# Side-chain replacements in a nanobody modelled against THEM4

The target is the acyl-coenzyme A thioesterase THEM4 from Bacillota.

Target sequence: MSEHSLTRQAMEAALRALEQQVQEEQAGTINSWLCPHFESCDPEGRIYTCSFALRKEYANPGGTLHGGLVGVIFDTAMGHLSALYAGGMTPTVTMNISYLRPVPVDGPVLVRSRLDKPGQTINYISAEAFTASAPEKILATASGAYLALRNK

Starting nanobody, numbered sequentially rather than by an antibody scheme: QVQLVESGGGLVQAGGSLRLSCAASGLTFSSNGSGWFRQAPGKEREFVAAIYRSGSTDYADSVKGRFTISRDNSKNTQYLQMNSLKPEDTAVYYCAAFEVSTSGYPSVKIYWGQGTQVTVSS

Predicted structure:
């Protein structure tokens, strides 16, 4: 990455490859049920937007997305962005979530992640969740740190 | 060292067909994802097609129904069959490989070929 500019299309293809790997290697697991779908990316800003198709079975008793599953969609989206820029494995070190509004389960939810600070050792990523119909009404936010295991 | 070598480009009249090939060494297409991108003069490199480990495929809207990506695992080679070619398909076509992790953590690395010219005359 550091030697050549990442094009939007190359970033898209790499993120789609990760999404397909989840779909195929983890079929029948929560990861495949909550697989990200590519929406857009911006390599200059280091931004990745994906969507998650949610279902009523993912709801808490109050009828909105279970808080733990909010964590799954953030961790997946942020982790894929981190893996792309690290060029290797990026285990999650920490992730913090702020729950601002209920996340509906009757349609897709979008997650926009940004690599705030790339590092030789740690990638710092922030993210926000919203719906396409009301993108200004942020449902939840996350911030996290991902270990960048380059070439190892 | 990973190396990707494209072949099969050339000049063709609109409506014609070409088949591009990309042979890989240093990585295995059957264990990874691979694809094709193209870049016309003065434009950004754009996605054309991908084939993933499972054999599932993905295509840019502009080429769906006209282009077919495939691979031959015994030759470690991927192909792009391009039919019903249009002048708008004129570009340098690049082979790409998406080396993905087999571990539980997500990981991806992109490798590029040197490209092969495709020119479609009207």
């Amino acid at each position: 990455m550091s030697e050549h500019s990442l094009t939007r299309q190359a970033m898209e293809a790499a993120l789609r490859a990760l999404e397909q790997q989840v779909q195929e290697e983890q079929a029948g697991t929560i990861n495949s049920w909550l697989c990200p779908h590519f929406e857009s990316c911006d390599p200059e800003g280091r931004i990745y937007t994906c969507s998650f198709a949610l279902r009523k079975e993912y709801a808490n008793p109050g009828g909105t997305l279970h808080g733990g599953l909010v964590g799954v969609i953030f961790d997946t989206a942020m982790g894929h962005l981190s893996a792309l820029y690290a060029g290797g494995m990026t285990p999650t070190v920490t992730m913090n979530i702020s729950y601002l509004r209920p996340v509906p389960v009757d349609g897709p939810v979008l997650v926009r992640s940004r690599l705030d600070k790339p590092g030789q050792t740690i990638n710092y990523i922030s993210a926000e969740a919203f719906t396409a119909s009301a993108p200004e009404k942020i449902l939840a936010t996350a911030s996290g740190a991902y270990l960048a295991l380059r070439n190892k | 060292q990973v190396q990707l070598v494209e072949s099969g480009g050339g000049l063709v009249q609109a409506g014609g067909s070409l088949r591009l090939s990309c042979a890989a060494s240093g990585l295995t297409f059957s264990s990874n994802g691979s694809g094709w991108f193209r870049q016309a003069p003065g434009k950004e490199r754009e996605f054309v097609a991908a084939i993933y480990r499972s054999g599932s495929t993905d295509y840019a809207d502009s080429v769906k129904g006209r282009f077919t990506i495939s691979r031959d695992n015994s030759k470690n080679t991927q192909y792009l069959q391009m039919n019903s070619l249009k002048p708008e398909d004129t570009a340098v076509y690049y082979c790409a490989a998406f080396e993905v992790s087999t571990s539980g953590y997500p990981s991806v690395k992109i490798y590029w070929g040197q490209g092969t010219q495709v020119t479609v005359s009207s």

Every structure and outcome here reflects a computed view of the interface, not a laboratory measurement.

## Step 1. S56Y, F98Y and S107H

In the starting nanobody, which serves as the template, S56 hydrogen-bonds to target Q20 and E24, F98 rests on target A13 and A17, and S107 lies against target G88 and M89. The predicted verdict on S56Y, F98Y and S107H is reduced binding. No reliable pose emerges. All three side chains grow, so crowding is plausible, but none can be singled out.

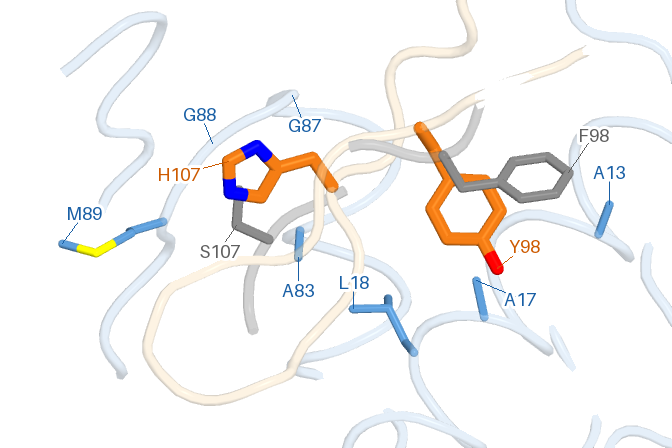
F98Y and S107H, overlaid on the earlier pose near target A13, A17, G88 and M89, with old side chains gray, new ones orange and target residues blue. The close-ups each come from a single predicted structure, whose polar contacts are dashed; some don't hold up in repeat predictions, and the text doesn't count them.

## Step 2. S54Y, S56V and I110F

Binder S54 and S56 both hydrogen-bond to target E24, while binder I110 touches target A10 and A14. Against the template, this variant is predicted to be weaker. Its placement is uncertain; losing both serine hydroxyls or enlarging position 110 could be responsible.

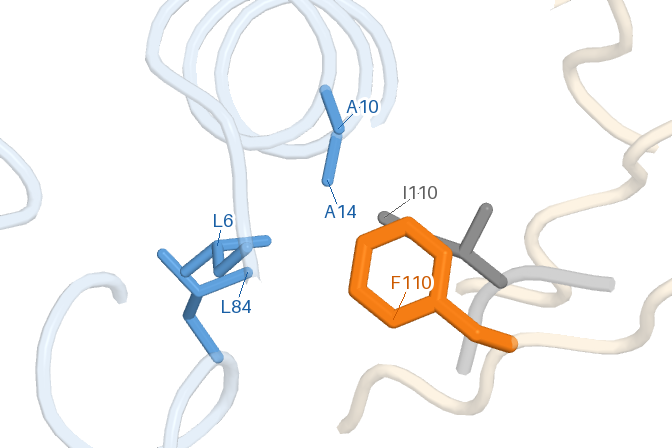
I110F beside target L6, A10, A14 and L84.

## Step 3. S54D and V100F

Binder S54 bonds to target E24, and V100 in CDR3 contacts target Q21. For binding, the pair is predicted to be strongly detrimental. The model finds no dependable arrangement. Aspartate could repel the glutamate, or phenylalanine could be too bulky, and this step cannot separate the two.

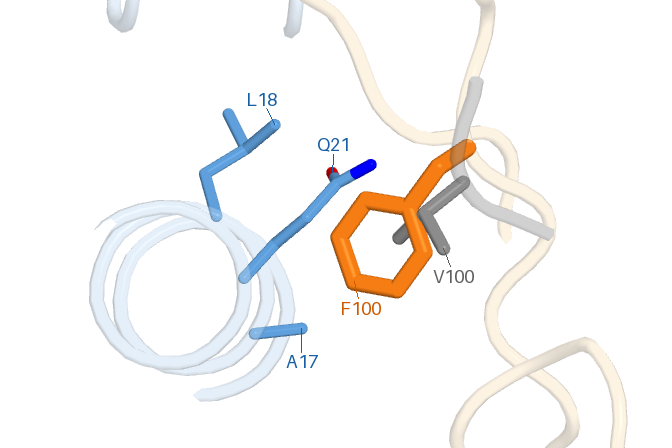
V100F, overlaid on the earlier pose, with target A17, L18 and Q21.

## Step 4. Y52R, R53K and S56W

In CDR2, Y52 covers target R16, A17 and Q20, R53 forms a salt bridge with target E25, and S56 bonds to target Q20 and E24. For this variant, the modelled interface binds far worse. Without a trustworthy pose, the loss cannot be traced to any one contact.

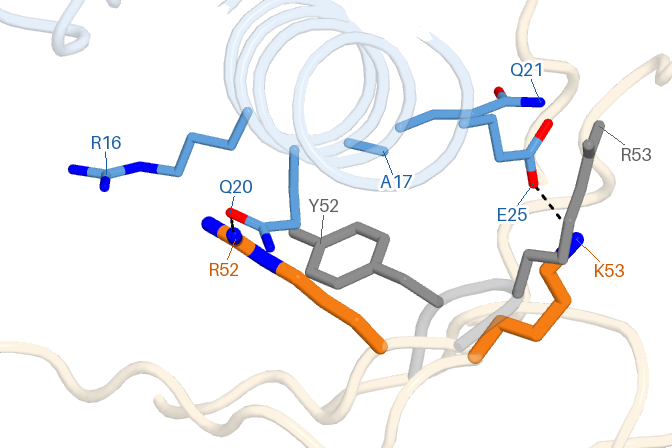
Y52R and R53K with target R16, A17, Q20, Q21 and E25.

## Step 5. F98W, P106G and S107T

These CDR3 replacements affect F98 over target A13 and A17, P106 against target H80, and S107 against target G88 and M89. The variant's predicted engagement fades sharply. It has no well-defined pose. Glycine may loosen the loop, and tryptophan may overfill the space above the alanines.

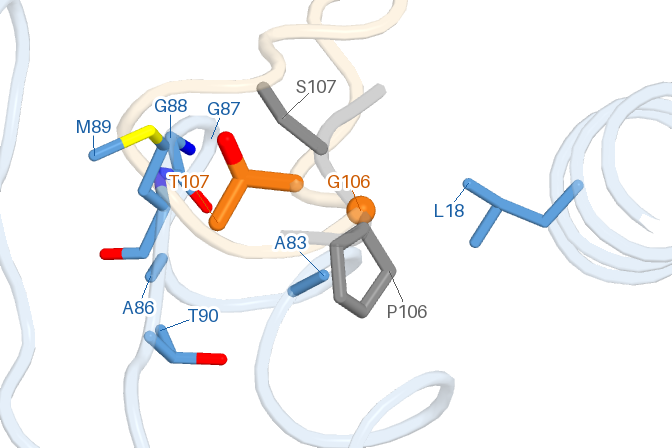
P106G and S107T, overlaid on the earlier pose, near target L18, A83, G88 and M89.

## Step 6. Y52V and S103R

Binder Y52 spans target R16, A17 and Q20, whereas binder S103 only grazes target M89. The computed verdict is reduced binding. The complex is again unresolved. Valine may be too short to cover that surface, although the added arginine could equally be at fault.

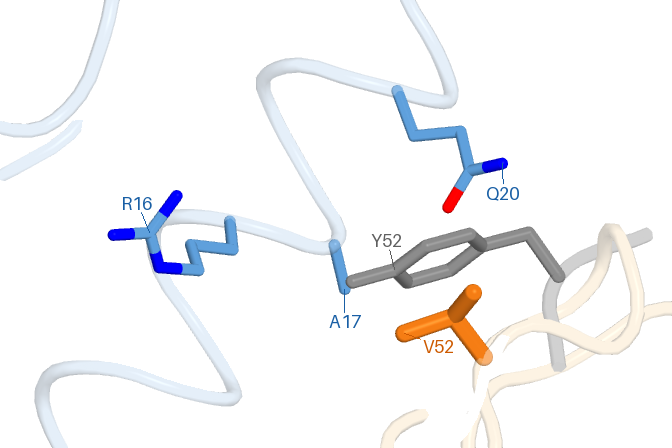
Y52V with target R16, A17 and Q20.

## Step 7. Y52W and S56G

This pair changes binder Y52, on the same target patch, and binder S56, the partner of target Q20 and E24. Compared with the template, predicted binding is roughly equivalent. Binder W52 keeps the tyrosine's contacts, G56 makes no consistent contact, and V100 gains target A17. The serine's hydrogen bonds appear dispensable in this setting. The template stays unchanged.

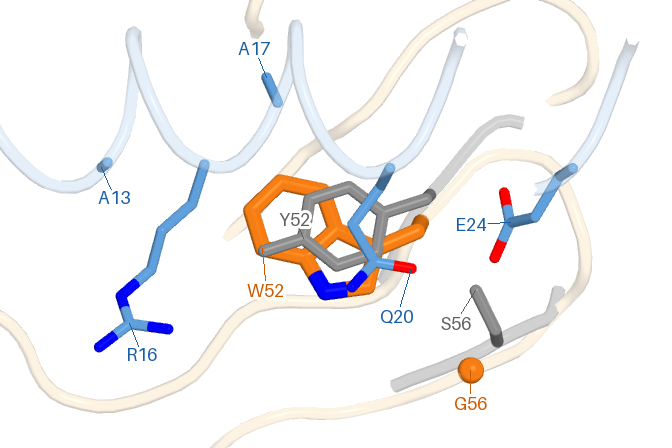
Y52W and S56G near target R16, A17, Q20 and E24.

## Step 8. Y52R and P106D

Binder Y52 lies across target R16, A17 and Q20, and binder P106 meets target H80. For binding, these replacements are predicted to be about neutral. Binder R52 retains only target Q20, and S54 loses some of its hold on target E24. Meanwhile, binder D106 hydrogen-bonds to target H80 and reaches L18, so gains may offset losses. Neither replacement is kept.

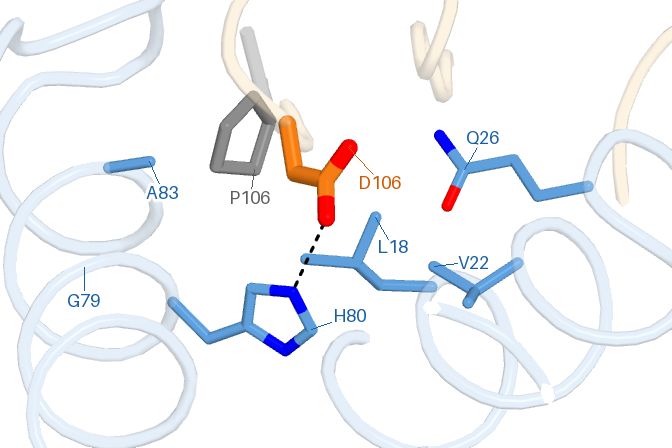
P106D with target L18, H80 and A83.

## Step 9. Y52R and S54D

Here binder Y52, with its three target neighbours, changes alongside binder S54, which bonds to target E24. The modelled interface binds much as before. Binder R52 touches only target Q20 and D54 gives up the bonds to E24, but binder R53 forms a salt bridge with that glutamate, perhaps compensating. The template remains. This tolerance suggests that V100F causes the loss in step 3, though the accompanying R52 leaves that uncertain.

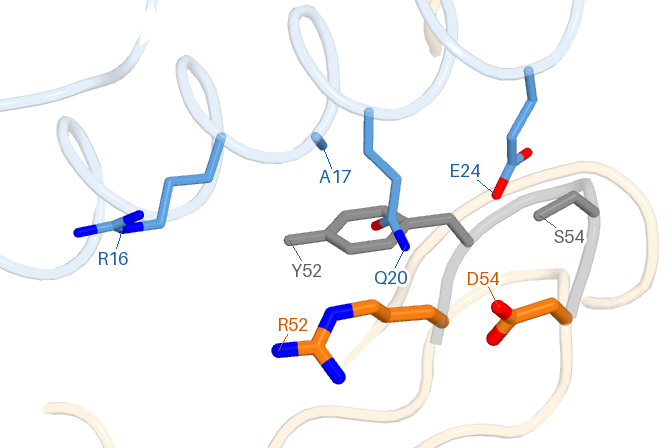
Y52R and S54D with target R16, A17, Q20 and E24.

## Step 10. V100I and V108L

Binder V100 touches target Q21, and binder V108 sits among target A14, L18 and L84. The variant's predicted engagement intensifies, and it becomes the template. Binder I100 now reaches target A17 and L18 and makes a backbone hydrogen bond to Q21. Binder L108 contacts target A14, A83 and L84. Each residue gains one carbon, which probably fills this largely nonpolar surface more completely, though their contributions are not separable.

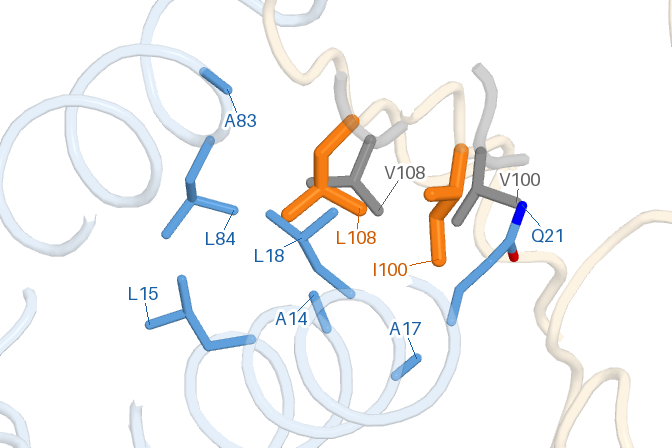
V100I and V108L among target A14, A17, L18, Q21, A83 and L84.

## Step 11. S31D and Y105L

S31 in CDR1 brushes target Q21, while binder Y105 lies on target M89, P91 and T92. The predicted verdict is essentially unchanged binding. Binder D31 remains peripheral, and L105 keeps target M89 and P91, suggesting that this patch accepts a nonpolar side chain without a ring. The template is retained.

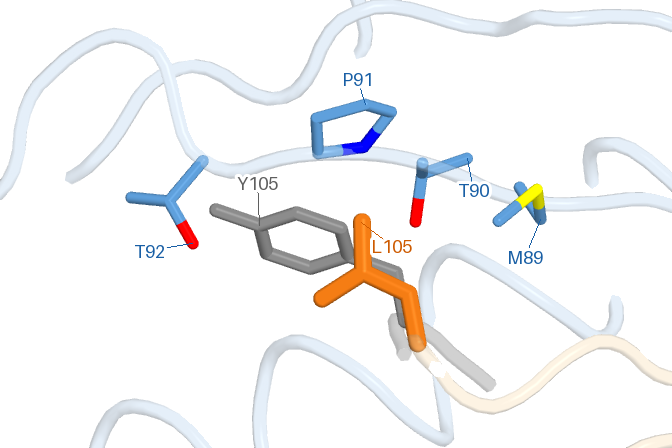
Y105L with target M89, T90, P91 and T92.

## Step 12. R53K and T102L

Binder R53 touches target Q21 and pairs with E25. Binder T102 contacts target Q21 and V22, hydrogen-bonds to E25 and makes a backbone bond to Q26. Against the template, the variant is predicted to be far stronger, and both replacements are carried forward.

Binder K53 preserves the salt bridge. L102 loses the bond to target E25 but keeps the one to Q26, and nestles against all four target residues. Leucine plausibly covers the valine and the carbon portions of the polar side chains better than threonine, although it is not tested alone.

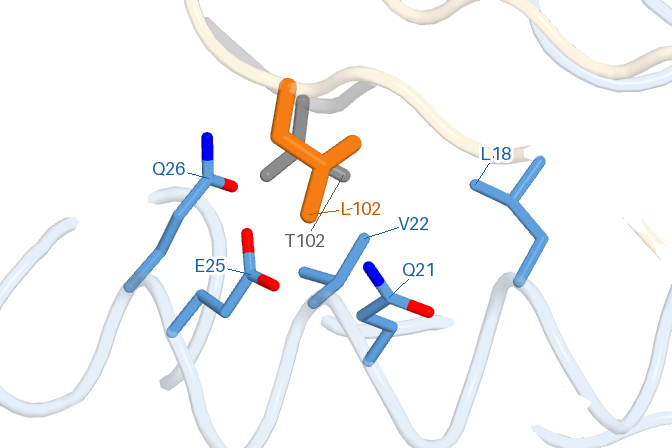
T102L with target L18, Q21, V22, E25 and Q26.

## Step 13. I100N, P106Y and L108R

Binder I100 contacts target A17, L18 and Q21, P106 meets target H80, and L108 lies among target A14, L18, A83 and L84. For predicted binding, the combination is severely detrimental. The nanobody adopts a different pose, in which its N100 and Y106 have no stable partners and R108 merely skims the target. Placing polar and charged groups on a nonpolar patch is a likely cause.

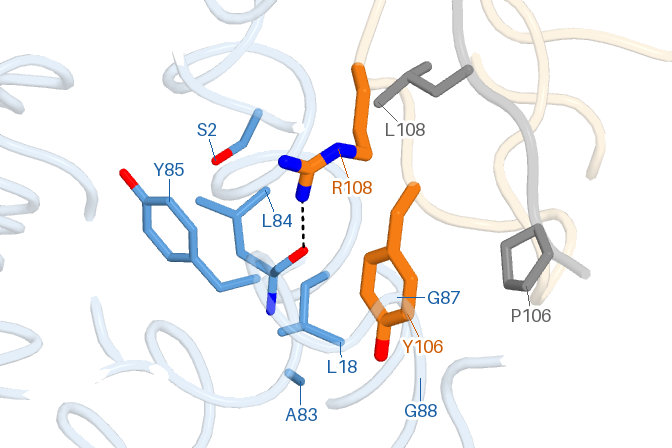
L108R and P106Y near target L18, A83, L84 and Y85, with the old binder overlaid on the new pose.

## Step 14. L102D, L108Y and I110W

Binder L102 rests on target Q21, V22, E25 and Q26, while binder L108 and I110 share target A14 and L84. For this variant, the computed interface binds much worse. No convincing pose is found. Aspartate would bring negative charge close to target E25, and the two aromatic side chains may crowd each other.

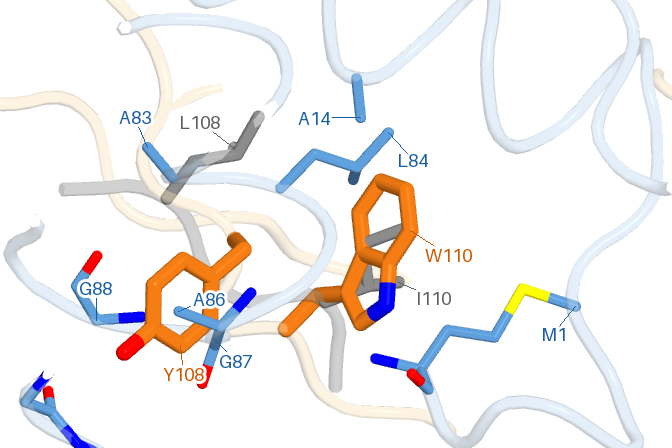
L108Y and I110W, overlaid on the earlier pose, near target A14, A83 and L84.

## Step 15. G33P, S56K and P106V

In the current template, G33 scarcely reaches target A17 and Q21, S56 has no persistent contact, and P106 touches target H80. The variant's modelled engagement intensifies, making it the new template. Binder P33 settles against target A17 and Q21, and K56 hydrogen-bonds to target Q20. Binder V106 contacts target L18 and forms a backbone-to-backbone bond with T90. Unlike proline, valine has an amide hydrogen to donate, which may permit that bond. Any of the three could contribute.

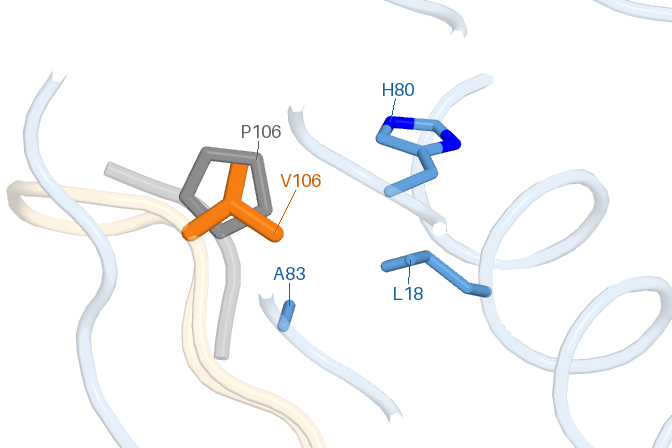
P106V with target L18, H80 and A83.

## Step 16. Y52L and I100L

Binder Y52 touches target A17 and Q20, and binder I100 touches target A17, L18 and Q21. The predicted verdict is reduced binding, so the template stands. Both leucines keep those partners, but binder S31 and P33 lose interactions with target Q21, and S54 loses its backbone bond to target E24. The altered shapes may shift the neighbouring loops.

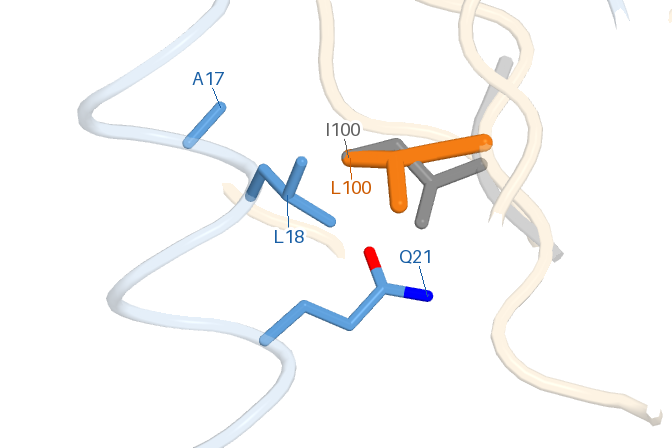
I100L with target A17, L18 and Q21.

## The resulting design and the target's preferences

The best design comes from step 15 and carries G33P, R53K, S56K, V100I, T102L, P106V and V108L. Its interface is modelled with confidence, and it is predicted to bind far better than the starting nanobody.

Final sequence: QVQLVESGGGLVQAGGSLRLSCAASGLTFSSNPSGWFRQAPGKEREFVAAIYKSGKTDYADSVKGRFTISRDNSKNTQYLQMNSLKPEDTAVYYCAAFEISLSGYVSLKIYWGQGTQVTVSS

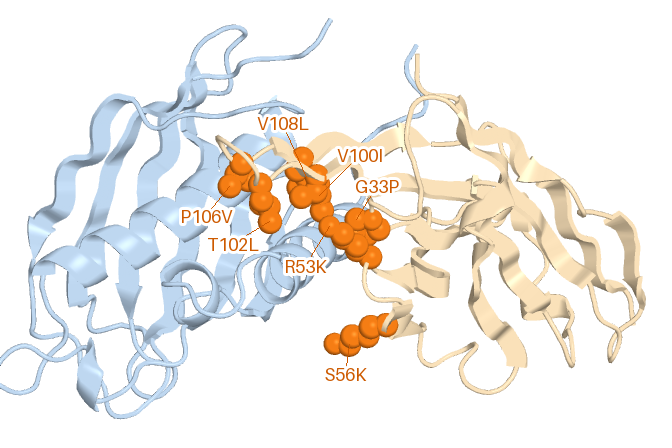
The final complex, with the target pale blue, the binder pale orange and side chains that differ from the start as orange spheres.

The predictions favor moderately sized nonpolar side chains over target A14, A17, L18, A83 and L84. Binder F98, I100, V106, L108 and I110 supply this core, with P33 beside it and L102 extending it to target V22. Framework F37, F47 and W112 cover target Q9, A10 and A13, while binder 105 accepts tyrosine or leucine against target M89 and P91.

At the polar edge, the favored arrangement has a positive charge at binder 53 for target E25, and hydrogen-bonding residues at 54 and 56 for target E24 and Q20, although the latter two can be exchanged in some settings. Binder 52 accommodates tyrosine, tryptophan and sometimes arginine, whereas variants with valine or leucine there fare worse.

The predictions argue against larger rings at binder 98, aromatics at 100, 108 or 110, and polar or charged replacements for I100, L102 and L108. Each of these cautions rests on replacements made in combination.